Q: The target is the competence protein CoiA from Campylobacter: MQNIIDEIRRYNKLKMIADDEIIPYIEMAESQIGKYAVEETSKTKAAAFYTLALLGQKLWLKIQQRANEYDESLDTFKDVKQWEEYWMDKFYKLTTKKNTSGYFYAAV

The starting nanobody, numbered sequentially rather than by an antibody scheme, is: QLQLVESGGGLVQAGGSLRLSCTASGSTYIMGWFRQGPGKEREFVAYINWYTGSTYYADSVKGRFTISRDNAKNTLYLQMNSLKSEDTAVYYCAAETPTPPPEIVWGKGTRVTVSS

In silico complex, binder last:
């Protein structure tokens, strides 16, 4: 758990969000990413990237409104959609060629 | 909200070819095609994973259909060759969003009729 929190903060400090606020989203991410094939050495990064996407999805307003108060730069992200796409792109690039998508997975 | 618009359907003779297009209004994780023939349930045709490049085809279309995309146009294609009467269907574009978790979005469909 703490190793994933530490990885998240390496990419974005998110000082406006306490560790105990992040933990539920890490748990949610871990429950969702199990269907994807990820090398063992990449699992901490994969969990961190997926959790970062969830944090935007769930807490964007808090992150955006308080970024300047904590001297956190979010200027590269115009909206939550761009944030989600950025972190999910990094997550998907860690998955192997095995298709593990939820809906199309069921079709295969 | 992600929207998908299909085009390219029509009437074609058996043995002929047709190319379907699907334009997406935003980013996708996986895009593909389903079809529904007269009196049948919707069935999978093909997909492409945007990030891995992986493709997959239903057995009934392998070797005849090719899925591809043009990143600059945000457009998915289905090249259908050696068409058969059993390929007659409404073809639906579908996409999974690059969100956690991915969500499925459907197009309205484009009709393909293969005549003898």
């Amino acid at each position: 758990m703490q190793n994933i929190i530490d990885e998240i903060r390496r990419y974005n400090k998110l000082k406006m969000i306490a560790d105990d606020e992040i933990i539920p989203y890490i748990e949610m991410a871990e429950s969702q990413i199990g269907k994807y094939a990820v090398e063992e050495t990449s699992k901490t990064k994969a969990a961190a990237f997926y959790t970062l996407a969830l944090l935007g999805q769930k807490l964007w307003l808090k992150i955006q409104q308080r970024a300047n108060e904590y001297d956190e730069s979010l200027d590269t992200f115009k909206d939550v959609k761009q944030w989600e796409e950025y972190w999910m792109d990094k997550f998907y690039k860690l998955t192997t060629k095995k298709n593990t998508s939820g809906y199309f997975y069921a079709a295969v | 909200q992600l929207q998908l618009v299909e085009s390219g359907g029509g009437l074609v003779q058996a043995g002929g070819s047709l190319r379907l297009s699907c334009t997406a209004s935003g980013s996708t994780y996986i895009m593909g095609w389903f079809r529904q023939g007269p009196g049948k349930e919707r069935e999978f045709v093909a997909y492409i994973n945007w990030y891995t490049g992986s493709t997959y085809y239903a057995d009934s279309v392998k070797g005849r259909f090719t899925i591809s995309r043009d990143n600059a146009k945000n457009t998915l294609y289905l090249q259908m060759n050696s068409l058969k009467s059993e390929d007659t269907a409404v073809y639906y574009c579908a996409a999974e969003t690059p969100t956690p978790p991915p969500e499925i979005v459907w197009g309205k469909g484009t009709r393909v009729t293969v005549s003898s």

What is the site like?

A: It is mostly helical. The target offers aromatic and hydrophobic side chains (Y36, Y50, L54, M88, Y92, Y103, F104, Y105), an acidic patch (E84, E85, D89) and lysines (K93, K97, K98). Every structure and binding effect here is a computed, presumably reasonable guess, not a measurement.

Q: The first step is P98→E + P100→M, in the binder's CDR3. What happens?

A: The starting nanobody has no reliable placement, so neither proline has known partners. The pair is predicted to be deleterious and is dropped. The variant cannot be placed either, so contacts offer no explanation.

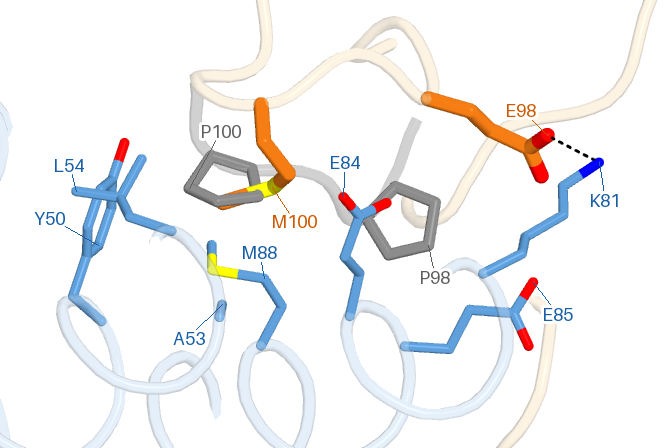
P98→E + P100→M with target Y50, E84, E85 and M88, showing old side chains in gray, new ones in orange and target residues in blue. Here and below, any dashes link polar atoms that lie close in one sampled model; the text goes by what most predictions agree on, which may be fewer bonds.

Q: What about Y51→M + E96→R?

A: These replace a CDR2 ring and reverse a CDR3 charge, both without assignable contacts. Predicted affinity is lower, the pose remains uncertain, and the parent sequence stays.

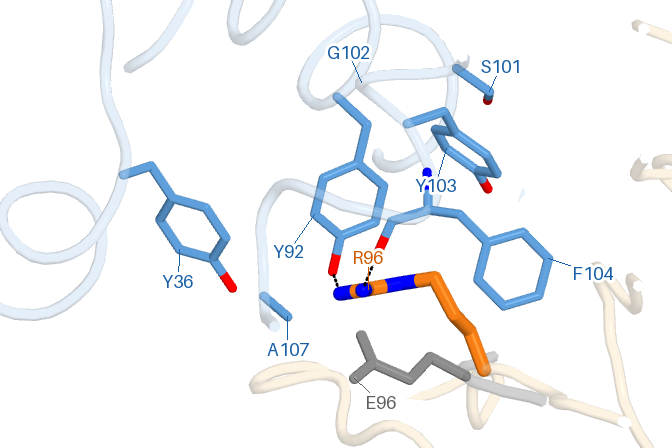
E96→R with target Y36, Y92, Y103 and F104.

Q: And Y29→F + I104→V?

A: CDR1 gives up a hydroxyl and the end of CDR3 gets a shorter side chain, again with no known partners. This is a poorer predicted binder, with no trustworthy pose to show why.

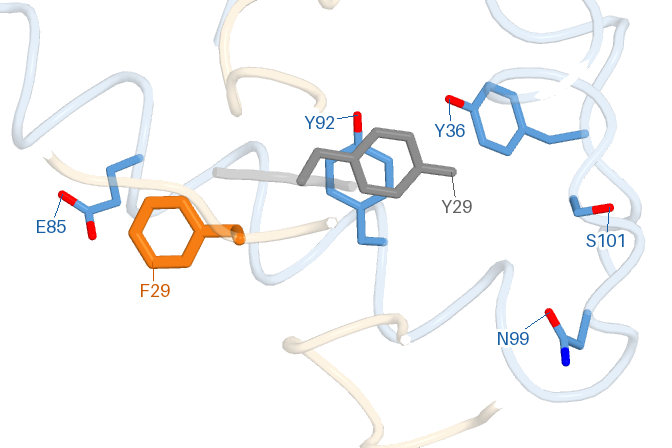
Y29→F with target Y36, E85 and Y92.

Q: How does T52→A + P100→E fare?

A: What the CDR2 threonine and CDR3 proline touch is still unclear. The step is a predicted loss. Replacing proline can loosen a loop, but the placement is too doubtful to support an explanation.

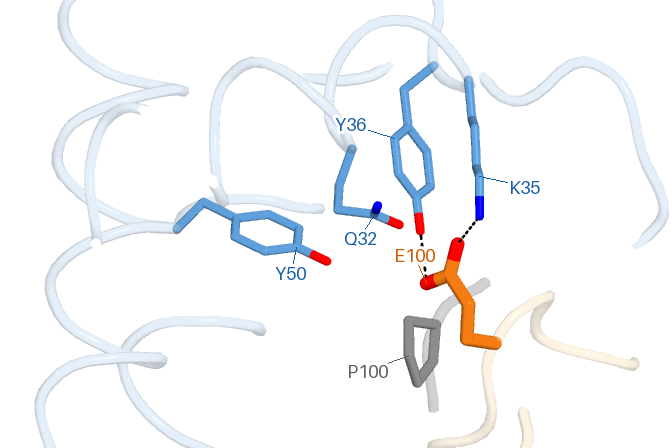
P100→E with target Q32, K35, Y36 and Y50, the old binder laid onto the new pose.

Q: What does Y29→G do?

A: It removes the whole CDR1 side chain, whose contacts are unknown. The mutation is predicted to be beneficial and enters the parent sequence. The nanobody now has a credible pose, with G29 just grazing target Y92. Since phenylalanine brought no such pose, albeit alongside another mutation, a ring here may obstruct docking, or glycine may allow a better loop shape.

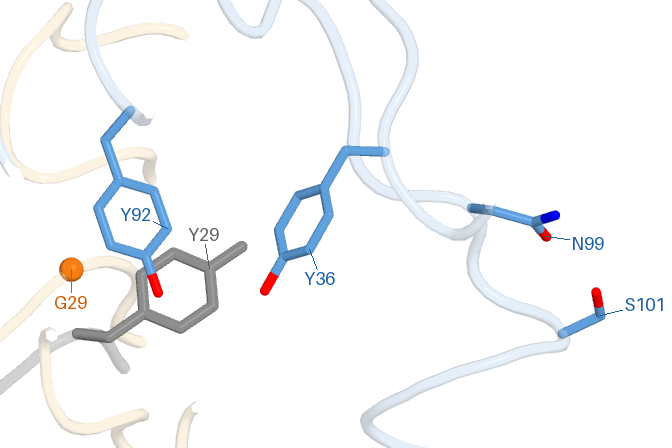
Y29→G with target Y36, Y92, N99 and S101.

Q: What about Y47→L + Y51→H, at the edge and tip of CDR2?

A: Binder Y47 lies against target K98 and F104 and hydrogen-bonds to the K98 backbone, while binder Y51 rests on target D89, Y92 and K93. The pair is predicted to be neutral and is not kept. L47 retains only the packing against K98; H51 loses K93 but hydrogen-bonds to D89. That bond may offset the losses, or the lost contacts may matter little.

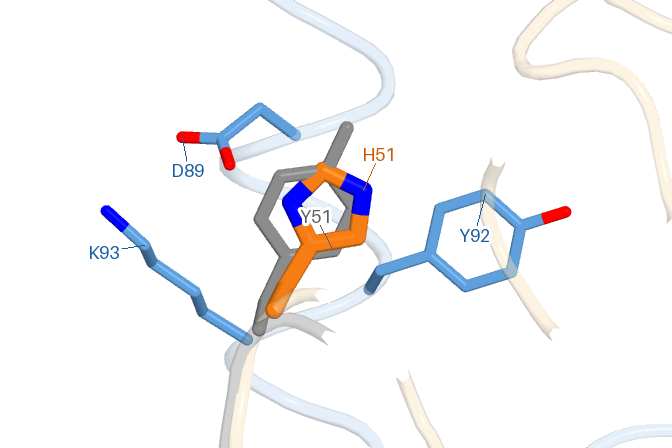
Y51→H with target D89, Y92 and K93.

Q: And I104→L?

A: Binder I104 sits against target Y103, F104 and A107. Predicted affinity is about the same, so isoleucine stays. Of those partners, leucine reaches only F104. Elsewhere, binder E96 gains target F104 while binder I30 and Y47 lose contacts. The exact shape of this hydrophobic side chain seems not to be critical.

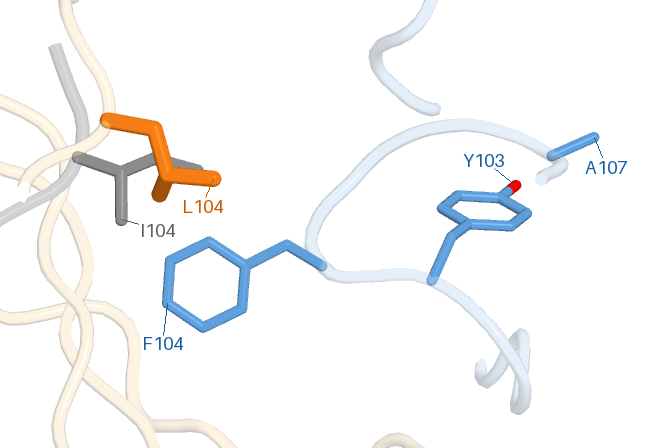
I104→L with target Y103, F104 and A107.

Q: What comes of Y51→F + P98→R?

A: Binder Y51 covers target D89, Y92 and K93, and binder P98 touches target E85. The result is a better predicted binder, and both mutations carry forward. F51 keeps the same partners, while R98 forms salt bridges with target E85 and D89. A positive charge facing the acidic patch is a plausible reason, although neither mutation is tested alone.

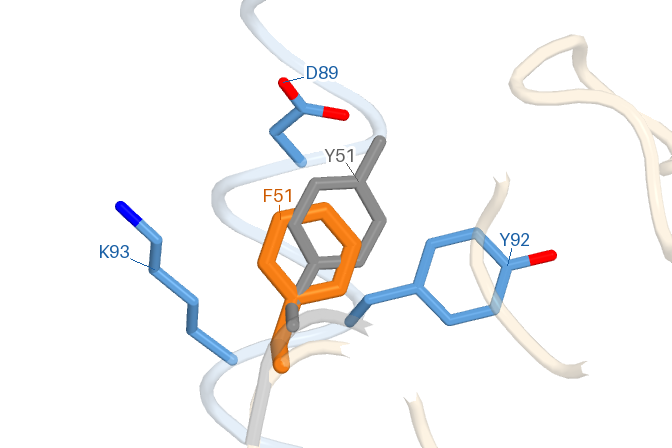
Y51→F with target D89, Y92 and K93.

Q: What about E96→S in CDR3?

A: The glutamate hydrogen-bonds to target Y36 and Y92, forms a salt bridge with target K98, and lies against target Y103 and F104. Serine is predicted to be harmful. It keeps only Y92, and despite new contacts to that ring from binder T97 and P102, the loop loses target Q57 and Q32. Serine probably lacks the reach and charge this position uses.

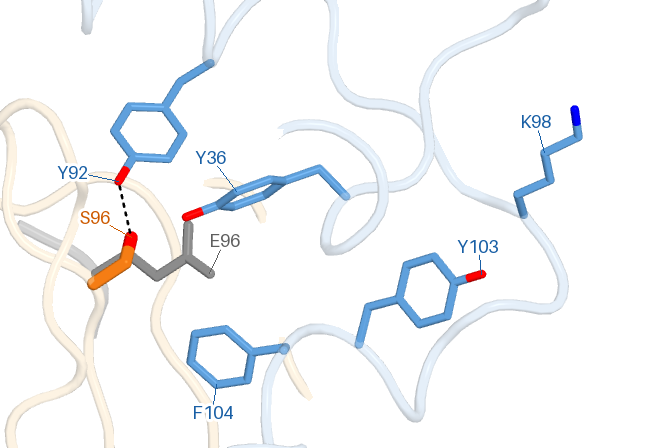
E96→S with target Y36, Y92, K98, Y103 and F104.

Q: And E96→I + P100→L?

A: Binder E96 holds that same network. Binder P100 nestles among target Y50, A53, L54, Q57, E84 and M88, its backbone bonded to Q57. Predicted affinity is far lower, and the nanobody can no longer be placed reliably. Isoleucine cannot supply glutamate's polar bonds, and leucine may disturb the turn that proline sets; either could be responsible.

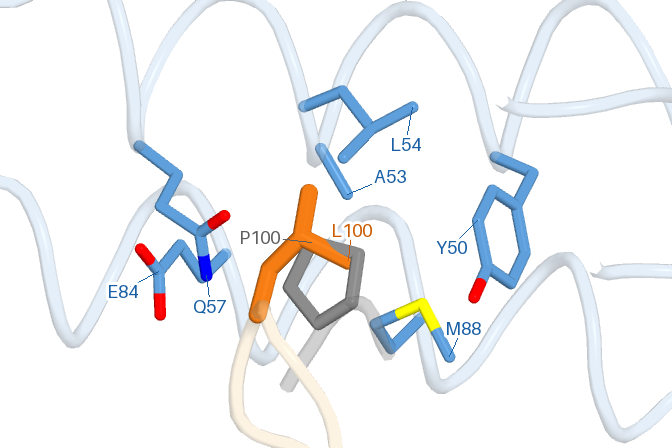
P100→L with target Y50, L54, Q57 and M88, the variant laid onto the earlier design's pose.

Q: How does F51→Y + E96→R turn out?

A: Binder F51 rests on target D89, Y92 and K93, and E96 links target Y36, Y92 and K98. This step is a large predicted loss. Y51 keeps the packing and adds a hydrogen bond to D89. R96 bonds to target Y36 and the F104 backbone, but gives up Y92 and the salt bridge and approaches the positive target K35. The charge reversal is the likelier cause, though it is not isolated.

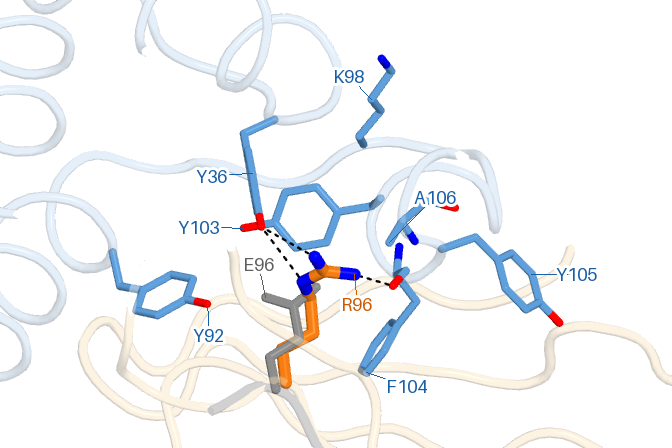
E96→R with target Y36, Y92, K98 and F104.

Q: What about T52→N + T99→F?

A: In CDR2, T52 touches target K93; in CDR3, T99 only brushes target E84 and M88. The pair is predicted to be helpful and joins the parent sequence. N52 hydrogen-bonds to the target backbone at K93 and T95, and F99 leans on E84. The backbone of binder T97 gains a bond to target Y92, though binder Y56 loses its bonds to the target backbone. Asparagine's amide and the ring's larger surface may both contribute.

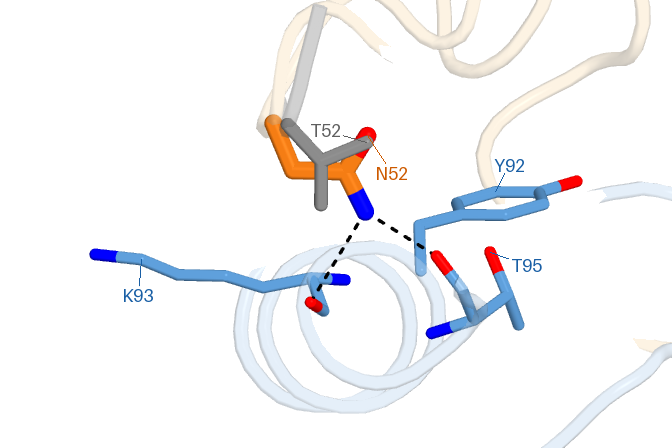
T52→N with target Y92, K93 and T95.

Q: And R98→Y + F99→Y?

A: Binder R98 pairs with target E85 and D89, and F99 lies on target E84. This is a far poorer predicted binder. The tyrosines still touch E85 and E84, but the salt bridges vanish, as do binder T97's bond to target Y92 and binder P102's contact with target M88. Losing the positive charge probably matters, though the hydroxyl at 99 may share the blame.

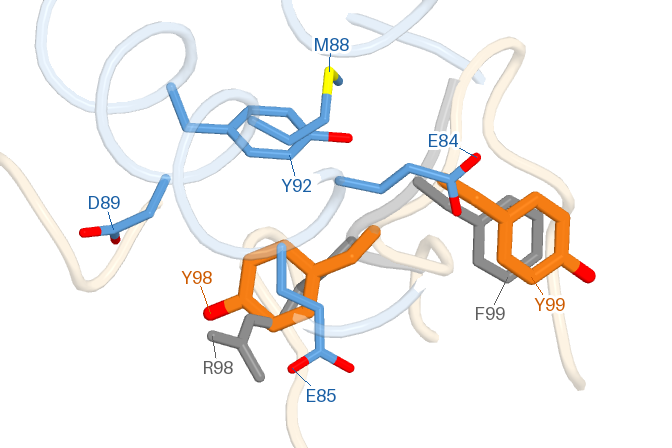
R98→Y + F99→Y with target E84, E85, M88, D89 and Y92.

Q: What does I30→Y + T97→I do?

A: In CDR1, I30 contacts target Y92 and F104, while the backbone of binder T97 bonds to Y92. The pair is predicted to be strongly deleterious. Y30 keeps Y92 and reaches target Y36 and T95, but both it and binder A94 lose target F104. I97 loses the backbone bond and scarcely meets Y92. Added bulk may shift the loops on these rings, which new contacts elsewhere apparently cannot repay.

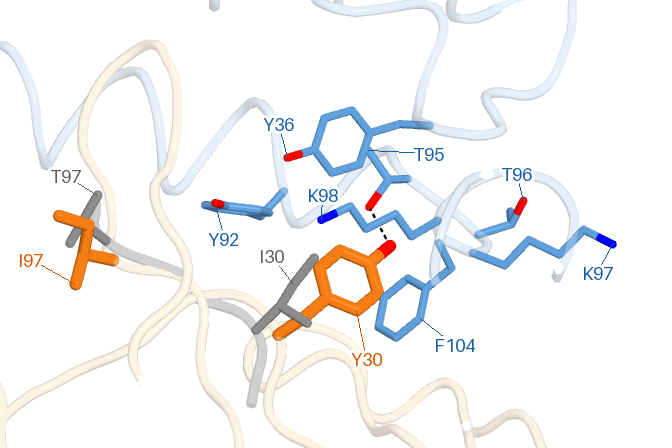
I30→Y + T97→I with target Y36, Y92, T95 and F104.

Q: What about F99→L alone?

A: The binder's ring lies against target E84. With leucine, predicted affinity is lower. L99 still touches E84 and some contacts appear elsewhere, but binder T97 loses its backbone bond to target Y92. The ring may support the loop's shape better, though the contacts do not clearly explain the result.

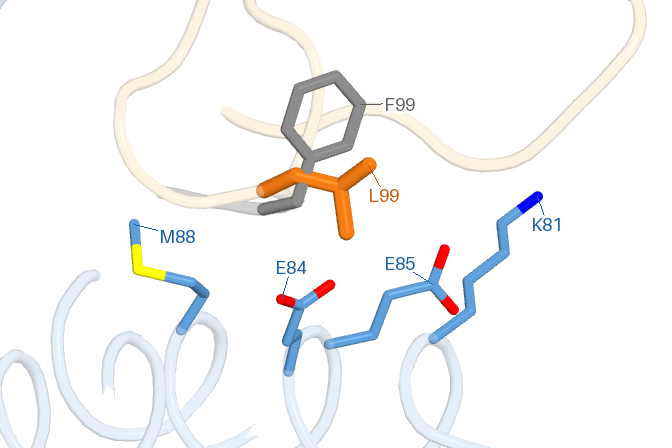
F99→L with target K81, E84, E85 and M88.

Q: And Y56→I, in the strand following the CDR2 loop?

A: The tyrosine rests against target Y105 and hydrogen-bonds to it. The mutation is predicted to be harmless, but brings no gain and is not kept. I56 contacts target K97 and T100 instead, seemingly an even trade.

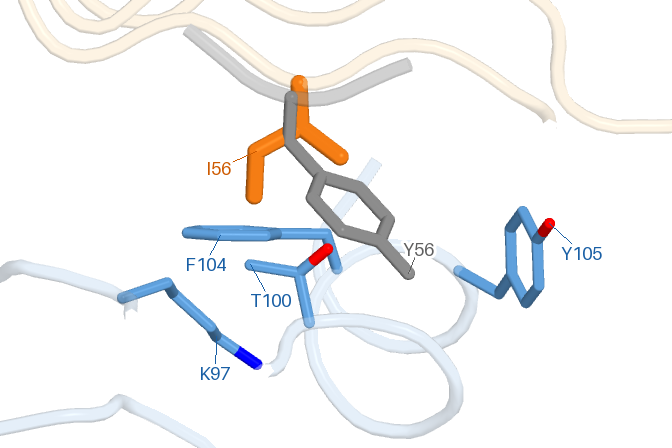
Y56→I with target K97, T100, F104 and Y105.

Q: How does I30→H + P100→W fare?

A: Binder I30 touches target Y92 and F104, and P100 fits among target Y50, A53, L54, E84 and M88. The predicted loss is large, and no dependable pose remains. Tryptophan may be too big for proline's niche, and histidine too polar to replace isoleucine; their effects cannot be separated.

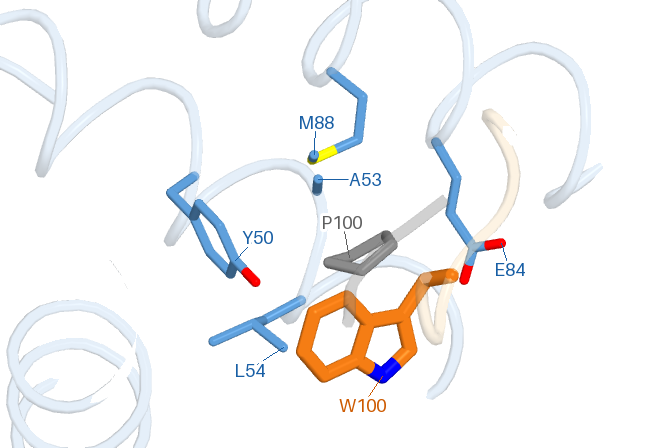
P100→W with target Y50, A53, L54, E84 and M88.

Q: Which design is best overall?

A: The one carrying Y29→G + Y51→F + T52→N + P98→R + T99→F. It is a far better predicted binder than the start, with moderate confidence in its modelled interface. Its sequence is: QLQLVESGGGLVQAGGSLRLSCTASGSTGIMGWFRQGPGKEREFVAYINWFNGSTYYADSVKGRFTISRDNAKNTLYLQMNSLKSEDTAVYYCAAETRFPPPEIVWGKGTRVTVSS

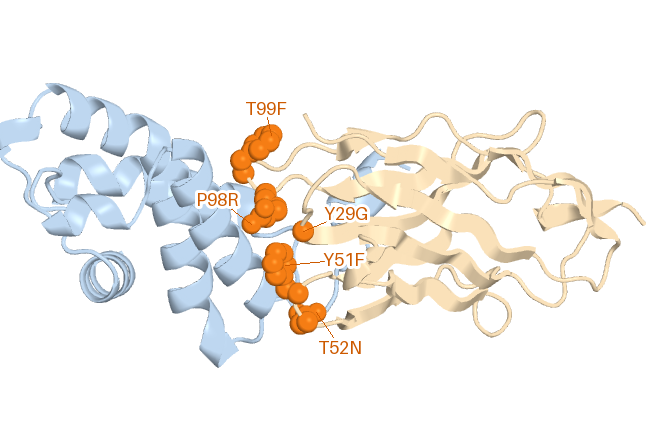
The final complex, with the target pale blue, the binder pale orange and side chains that differ from the start as orange spheres.

Q: So what does this target want from a binder?

A: The predictions favor an interface led by CDR3. Glutamate at binder position 96 reaches target Y36 and Y92, arginine at 98 pairs with target E85 and D89, and phenylalanine at 99 does better than leucine against target E84. Compact proline at 100 fits the largely hydrophobic patch around target Y50, L54 and M88.

In the other loops, they favor glycine at 29, isoleucine at 30 against target Y92 and F104, a ring at 51 over target D89 and Y92, and asparagine at 52 to bond to the target backbone. The binder's framework F34 and F44 extend the hydrophobic contact across target F104, Y105 and V108, while binder positions 47, 56 and 104 tolerate the aliphatic replacements tried in the docked design.

The predictions disfavor shortening E96 and keeping tyrosine at 29. On the less direct evidence of paired mutations, they also argue against a positive or hydrophobic residue at 96, removing the charge at 98, and larger side chains at 30 or 100.